Designing a minibinder for a GTP-dependent dephospho-CoA kinase

Our target is the GTP-dependent dephospho-CoA kinase of Thermosphaera aggregans.

Target sequence: MASAGRSIPCLKPPDHLRKALSLPQGKLYVSDKQAITGLSCDAAVGDVVSRNHYARIRVVDYKTKRNIPTGKGPAGSRVFRVVNPPGCVSLNSFTIGFLKGEHVVEVIGEEDLLVFPLALPSTGVSSIIYGQPNVGVVELDARGIRILKLLKTFKPVNGFI

Starting binder, our first parent: MSALEELLKLLDENGFDAKKLKSILKEVVKSVSKEANISEEKIEKSLKNYFKFSLSGEFTPEKIVEEFQKAFDSSSLGFKLFKSFLDVMEKYDF

In silico complex, binder last:
Amino acid sequence: MASAGRSIPCLKPPDHLRKALSLPQGKLYVSDKQAITGLSCDAAVGDVVSRNHYARIRVVDYKTKRNIPTGKGPAGSRVFRVVNPPGCVSLNSFTIGFLKGEHVVEVIGEEDLLVFPLALPSTGVSSIIYGQPNVGVVELDARGIRILKLLKTFKPVNGFI
Amino acid sequence: MSALEELLKLLDENGFDAKKLKSILKEVVKSVSKEANISEEKIEKSLKNYFKFSLSGEFTPEKIVEEFQKAFDSSSLGFKLFKSFLDVMEKYDF
């Protein structure tokens, strides 16, 4: 019973923040294909943006990695796998906040909230791109975010896979 | 070699900032040990297991999930670790 009885400690964002995240949280580039010529970043979150752009850290869905070619990255990028239940940042996935090298992060679960641990200053990540469904690509400047203060407003919950 | 030293070596080999993490993890382990009345060694072993399976490329997703849940089966310990990480990281100027 892989999903029904399994839980791990997570942080769930407050409802108002989740609602705000449905809007672009940075510079918006309109692109039906989520591919912006010449755009690169320190980190990319999502399969399509990771495939179409260069990033030091690329966060992708584990299932997509197994079934179709994903991402363009430097040869020899390390693979790091995390478990992240829907709607939260798990203790497991929080660890990407301590990565320094070039990595492909394969997510078992949902990857979109991993923008939060990527914004930790310990990563050295300044620019994060992610896909805005049906619109394009958002480029977030992590340097202006007081991410530790923000994360401390999250609610501890058991996340289910 | 202590479980924490083994963990830091593993993290260094896998592209983490082990030097910065050493300072953070030592303080987290001490804080959580005091608050939970659990030995530092037990907490260090839990942290080691936590990272060991996330850094393995050889296990199936189902196995990775299973092993992470075993390492943090106590929700109370996992939440204390999360809180302590956030509190301790605020002290460090990155």

Nothing here has been measured: all structures and effects on binding are computed predictions.

1. We begin with L86D/M89W/F94L. In the binder's fifth helix, Leu86 rests against target Phe94, Leu151 and Lys152, and Met89 against target Phe94, Phe98, Leu120 and Leu148. The binder's own Phe94 meets target Pro121 and Ser122. The predicted verdict: strongly destabilizing for binding. The new Asp86 and Leu94 only graze the target, and Trp89 loses target Leu148. A charge on a greasy patch is a likely culprit, though the changes cannot be separated.

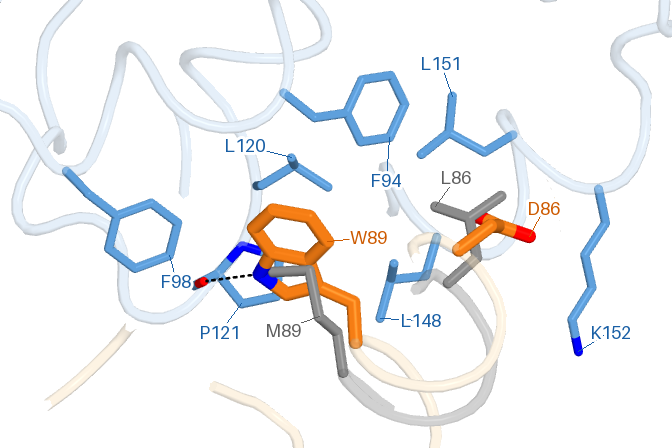
M89W and L86D near target Phe94, Phe98 and Leu151, with old side chains gray, new ones orange and target residues blue. Dashes in these pictures mark polar contacts in a single prediction; the text follows the consensus of the predictions, so the two can differ.

2. Next comes F16L/F59L, in the binder's loops. Phe16 sits among target Phe80, Thr95, Phe98 and Leu99, while Phe59 brushes target Arg81. There is reason to expect that this pair makes binding stronger, and the mutant becomes the parent. Both leucines keep the same partners, so the contacts don't explain the gain; perhaps a smaller hydrophobic side chain fits more comfortably.

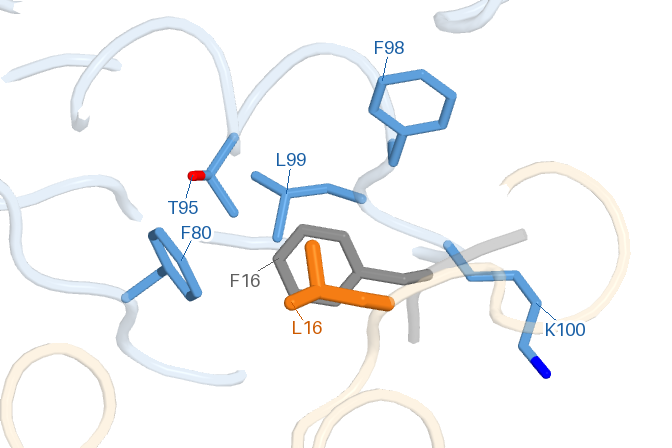
F16L among target Phe80, Thr95, Phe98 and Leu99.

3. Now take L21F/V65F/S75T/D87A. Binder Leu21 touches target Phe98, and Val65 touches target Arg6, Ile8 and Ile161. Ser75 hydrogen-bonds to target Asn158, and Asp87 forms a salt bridge with target Lys152. Of parent and mutant, the better predicted binder is the parent, by far. Both polar links disappear, and the two phenylalanines, though still in contact, may crowd their sites.

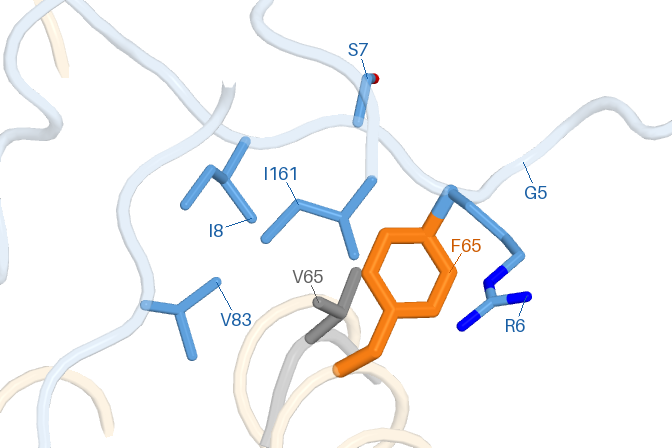
V65F beside target Arg6, Ser7 and Ile8.

4. In D12N/L16F/P61M/E62F, binder Leu16 starts in the patch around target Phe80 and Phe98, and Pro61 on target Ile108; Asp12 and Glu62 have no lasting contact. Should these changes be made, recognition is predicted to deteriorate sharply. Phe16 misses target Thr95, Met61 keeps proline's partner, and the other two stay unengaged. Such small differences hardly account for so large a drop.

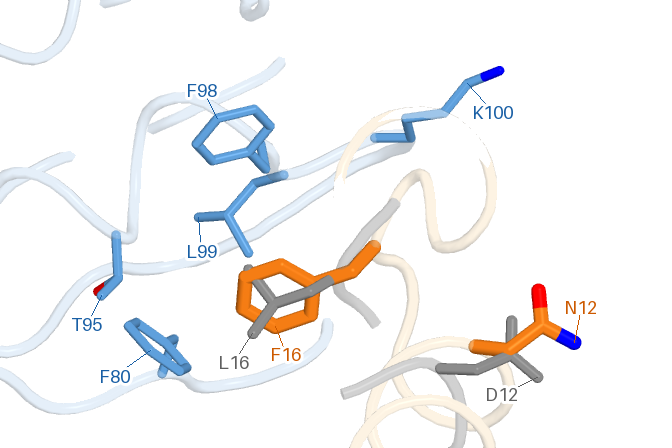
L16F and D12N with target Phe80, Phe98 and Lys100.

5. V65A/Q69I/S75N alters the binder's fourth and fifth helices. Val65 lies against target Arg6, Ile8 and Ile161, Gln69 hydrogen-bonds to the backbone of target Ser7, and Ser75 to target Asn158. The computed verdict: stabilizing for binding, so this is our new parent. Ala65 retains only target Arg6, and Ile69 lets go. Asn75, however, bonds to both Ser7 and Asn158 of the target and touches its Ile8. That bridge plausibly helps, as may the reduced bulk at 65.

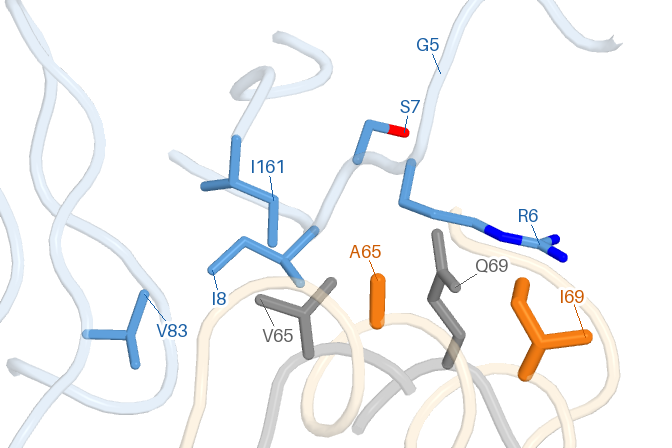
V65A and Q69I near target Gly5, Arg6 and Ser7.

6. Consider L55D/F68Y/D87V. Binder Leu55 leans on target Phe80, Phe68 covers target Pro9 and Leu91, and Asp87 pairs with target Lys152. We have reason to expect weaker binding from this mutant. The binder shifts: Tyr68 moves to target Ile8, Val83 and Asn92, Asp55 leaves target Phe80, and Leu59 comes off the target strand from Arg81 to Val83. The salt bridge goes too, and any of these losses could contribute.

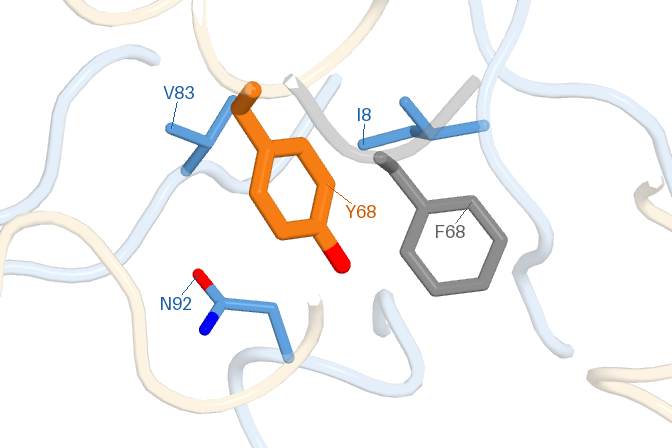
F68Y with target Ile8, Val83 and Asn92, the old binder overlaid on the new pose.

7. We turn to P61A/F82M/M89V. Binder Pro61 touches target Ile108 and Ile161, Phe82 nestles among target Cys10, Leu11, Ser90, Leu91 and Phe94, and Met89 reaches target Phe98 and Leu148. Of the two designs, neither is predicted to bind appreciably better, so the parent stays. Ala61 keeps target Ile161, Met82 trades target Ser90 for Pro9, and Val89 moves to target Pro121. These sites seem to tolerate some nonpolar exchanges.

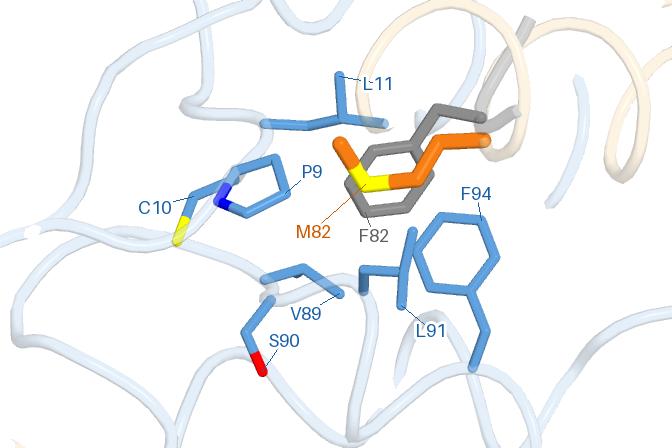
F82M among target Pro9, Cys10, Leu11, Leu91 and Phe94.

8. L16F/A65G changes binder Leu16, which contacts target Phe80, Thr95, Phe98 and Leu99, and Ala65, which contacts target Arg6. If we make it, modelled recognition deteriorates. Phe16 keeps the same neighbours and Gly65 gains a backbone hydrogen bond with target Gly5, but binder Asn75 loses target Ser7 and Ile8. Glycine may loosen the fourth helix, and the ring at 16 may fit less well.

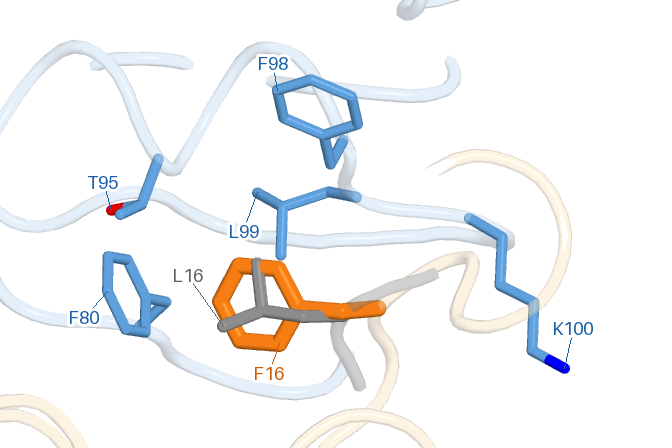
L16F beside target Phe80, Thr95, Phe98 and Leu99.

9. In L59G/G78A/F94L, binder Leu59 starts along target Arg81, Val82 and Val83, Gly78 skims target Pro9 and Leu91, and Phe94 meets target Pro121 and Ser122. The verdict, as predicted: heavily destabilizing for binding. Ala78 settles onto target Pro9, but Gly59 has no stable contact and Leu94 only faint ones. Stripping a side chain from the target strand probably costs more than an added methyl returns.

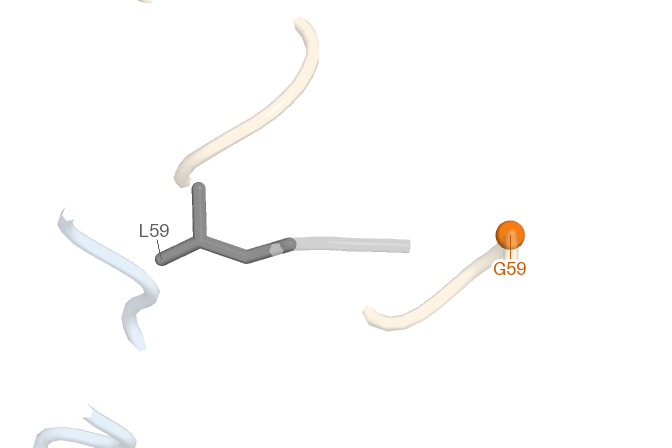
L59G, with the old binder overlaid on the new pose and no target residue near enough to draw.

10. Next is S46G/P61A/F94M. Binder Ser46 has no regular partner, Pro61 touches target Ile108 and Ile161, and Phe94 touches target Pro121 and Ser122. There is reason to expect binding that is neither much stronger nor much weaker, and we keep the parent. Ala61 loses target Ile108, Met94 swaps packing for a backbone hydrogen bond with target Ser122, and binder Glu90 gains a salt bridge to target Lys149. Gains and losses may cancel.

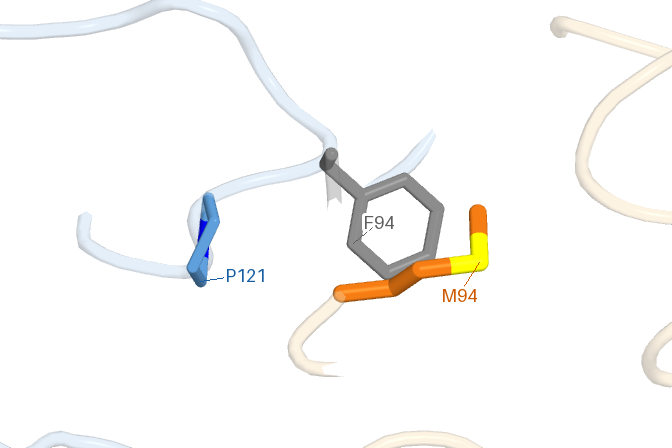
F94M near target Pro121, the old binder overlaid on the new pose.

11. L21Q/L86D replaces two binder leucines: Leu21, on target Phe98, and Leu86, on target Leu151 and Lys152. Between parent and mutant, the prediction favors the parent by a wide margin. The mutant cannot be placed reliably on the target, so we have no new contacts to read. Both mutants carrying Asp86 have fared very poorly, suggesting that this site needs a hydrophobic residue, although Gln21 may share the blame.

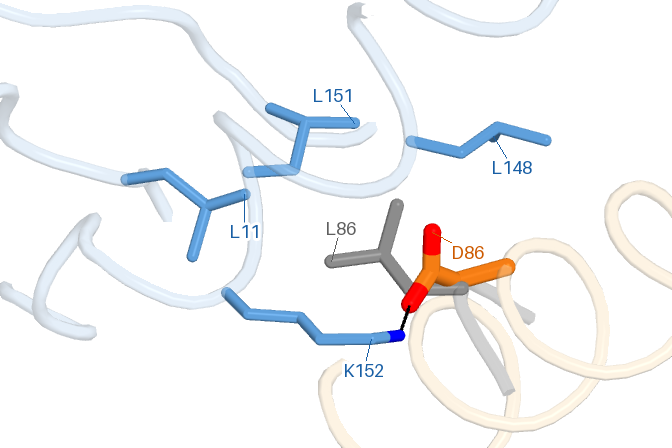
L86D with target Leu11, Leu148, Leu151 and Lys152.

12. With L16F/A65V, we again change binder Leu16, beside target Phe80 and Phe98, and Ala65, on target Arg6. Should both be made, recognition is expected to deteriorate greatly. Phe16 holds the same partners, but Val65 lies on target Val83 and Ile161, and binder Leu59 loses target Arg81 and Val82. Extra bulk at either site may nudge the binder out of its seat.

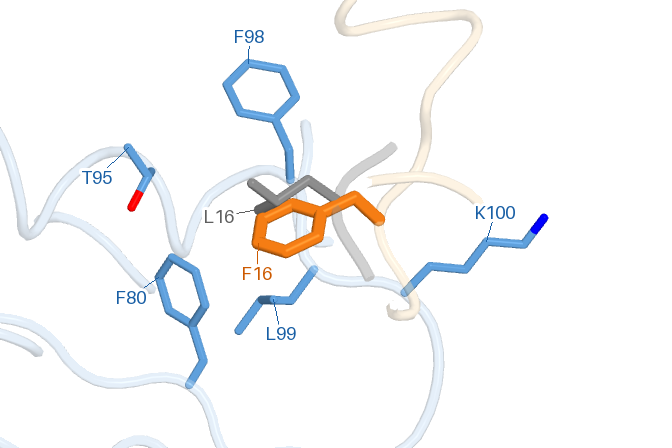
L16F with target Phe80, Thr95, Phe98 and Lys100.

13. Now for D12W/G15Y/F51Y/P61W. Binder Asp12 grazes target Arg78 and Lys100, and Gly15 shares a backbone hydrogen bond with that lysine. Phe51 rests on target Thr95, and Pro61 on target Ile108 and Ile161. The modelled verdict: severely destabilizing for binding. No trustworthy arrangement of the complex emerges. The larger aromatics may not fit, or the loop may need glycine's backbone freedom at 15.

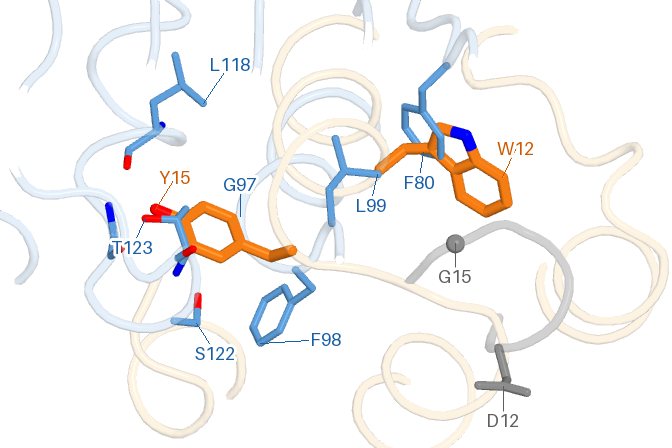
G15Y and D12W near target Phe80, Phe98 and Leu99, the mutant overlaid on the parent's pose.

14. In E13A/L55A/F68Y/N75H, the backbone of binder Glu13 initially bonds to target Arg78. Leu55 touches target Phe80, Phe68 target Pro9 and Leu91, and Asn75 target Ser7, Ile8 and Asn158. We can expect this set to weaken binding. Ala13 keeps its bond and His75 stays well engaged, but Ala55 leaves target Phe80 and Tyr68 moves toward target Arg81 and Asn92. As in mutant 6, binder Leu59 loses its strand. Both mutants replace Leu55 and introduce Tyr68, so either change could be responsible.

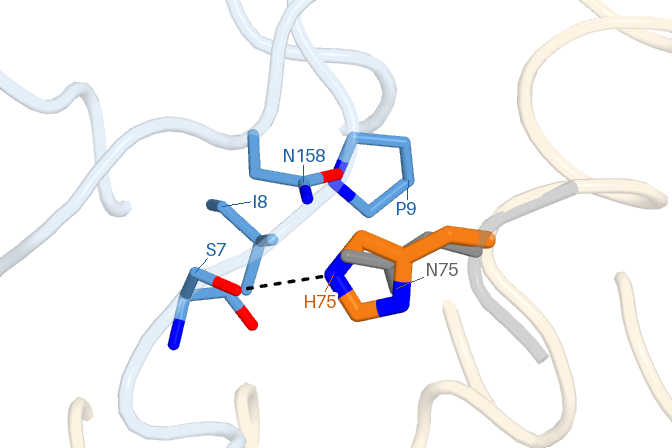
N75H beside target Ser7, Ile8, Pro9 and Asn158.

15. S54Q/P61A/F82M/M89V repeats the changes of mutant 7, at binder sites facing target Ile108, Leu91 and Phe98 respectively, and adds one at Ser54, which scarcely reaches target Arg81 and Asn92. Of the two, the better predicted binder is the mutant, which becomes the parent. Gln54 lies against target Phe80 and hydrogen-bonds to the target backbone at Arg81 and Asn92. Since the other changes were neutral together, glutamine earns the credit in this setting, probably by spanning a gap that serine cannot.

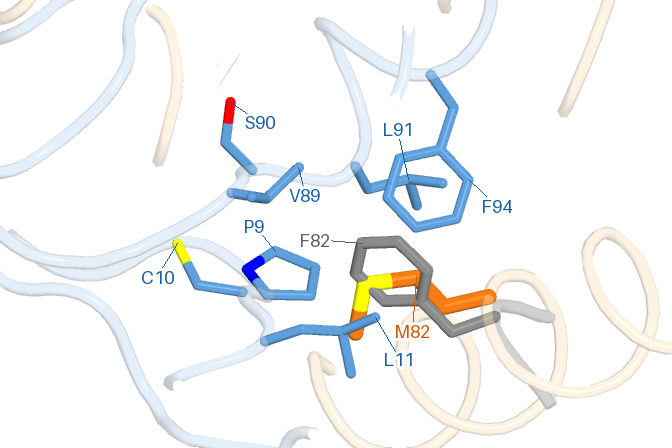
F82M with target Pro9, Leu11, Leu91 and Phe94.

16. F51L/Q54D falls in the binder's third helix, where Phe51 meets target Thr95 and Gln54 engages target Phe80, Arg81 and Asn92. Should we make it, predicted recognition deteriorates. Leu51 loses steady contact, and Asp54 manages only a hydrogen bond to target Asn92. Both may be too short, and aspartate lacks the amide that lets glutamine donate hydrogen bonds.

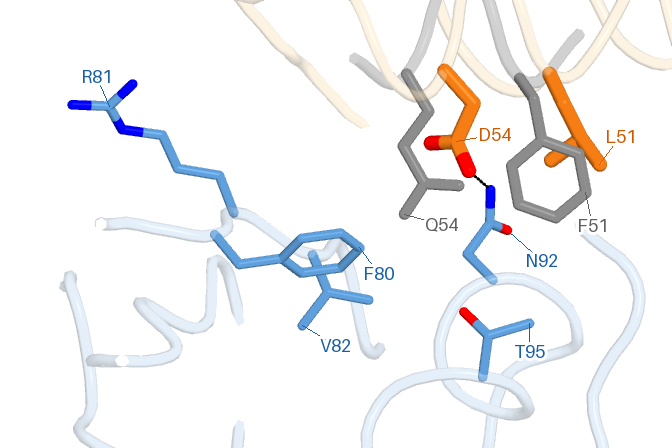
Q54D and F51L near target Phe80, Arg81, Asn92 and Thr95.

17. L16V/V89A changes binder Leu16, among target Phe80, Thr95, Phe98 and Leu99, and Val89, on target Pro121. The computed verdict: destabilizing for binding. Val16 no longer reaches target Thr95 or Leu99, and Ala89 merely brushes target Ser122. Either smaller side chain may leave its site underfilled.

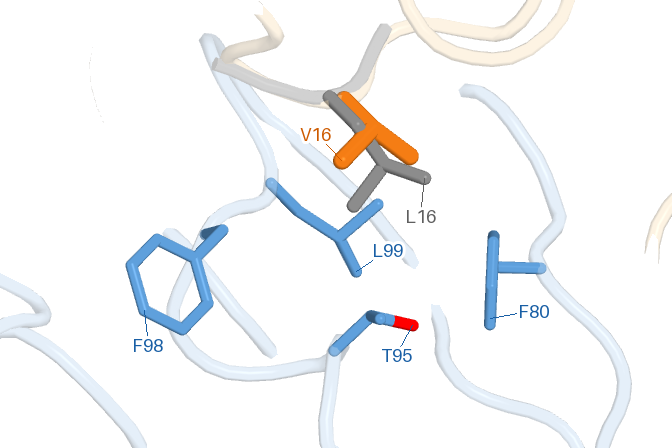
L16V among target Phe80, Thr95, Phe98 and Leu99.

The best design is mutant 15, which carries F16L/S54Q/L59 in place of Phe59 together with P61A/V65A/Q69I/S75N/F82M/M89V. Its interface is confidently modelled, and it is predicted to bind far better than the start.

Final sequence: MSALEELLKLLDENGLDAKKLKSILKEVVKSVSKEANISEEKIEKSLKNYFKFQLSGELTAEKIAEEFIKAFDSNSLGFKLMKSFLDVVEKYDF

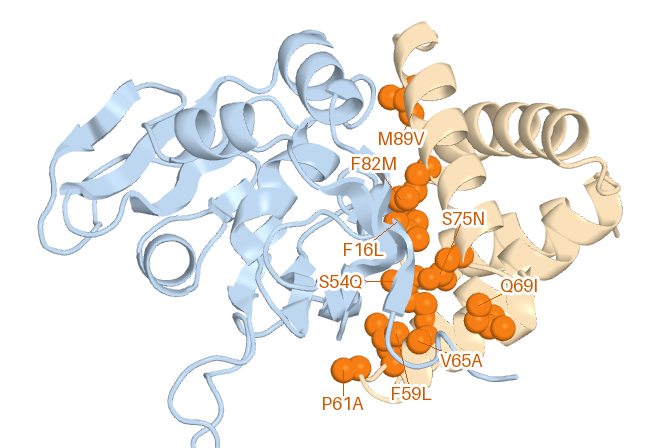
The final complex, with the target pale blue, the binder pale orange and side chains that differ from the start as orange spheres.

So what does this target want? The predictions favor broad hydrophobic coverage with carefully sized side chains. Binder Leu16, Leu21, Phe51 and Leu55 cover the patch formed by target Phe80, Thr95 and Phe98; designs with leucine at 16 beat those with phenylalanine or valine, though that position never changes alone. Binder Leu59 lines the target strand at Arg81 to Val83, Phe68 covers target Pro9 and Leu91, and Leu86 meets target Leu148 and Leu151. Binder position 82 accepts phenylalanine or methionine.

The predictions also favor amides that link separate target segments: Gln54, the best-supported single change, and probably Asn75. Binder Asp87 and Glu90 add salt bridges to target Lys152, and alanine appears to suit position 65. With the caution that changes come in groups, the predictions argue against aspartate at binder positions 54 or 86, shrinking 51, 55 or 59, tyrosine at 68, removing the acid at 87, and large aromatics at 15 or 65.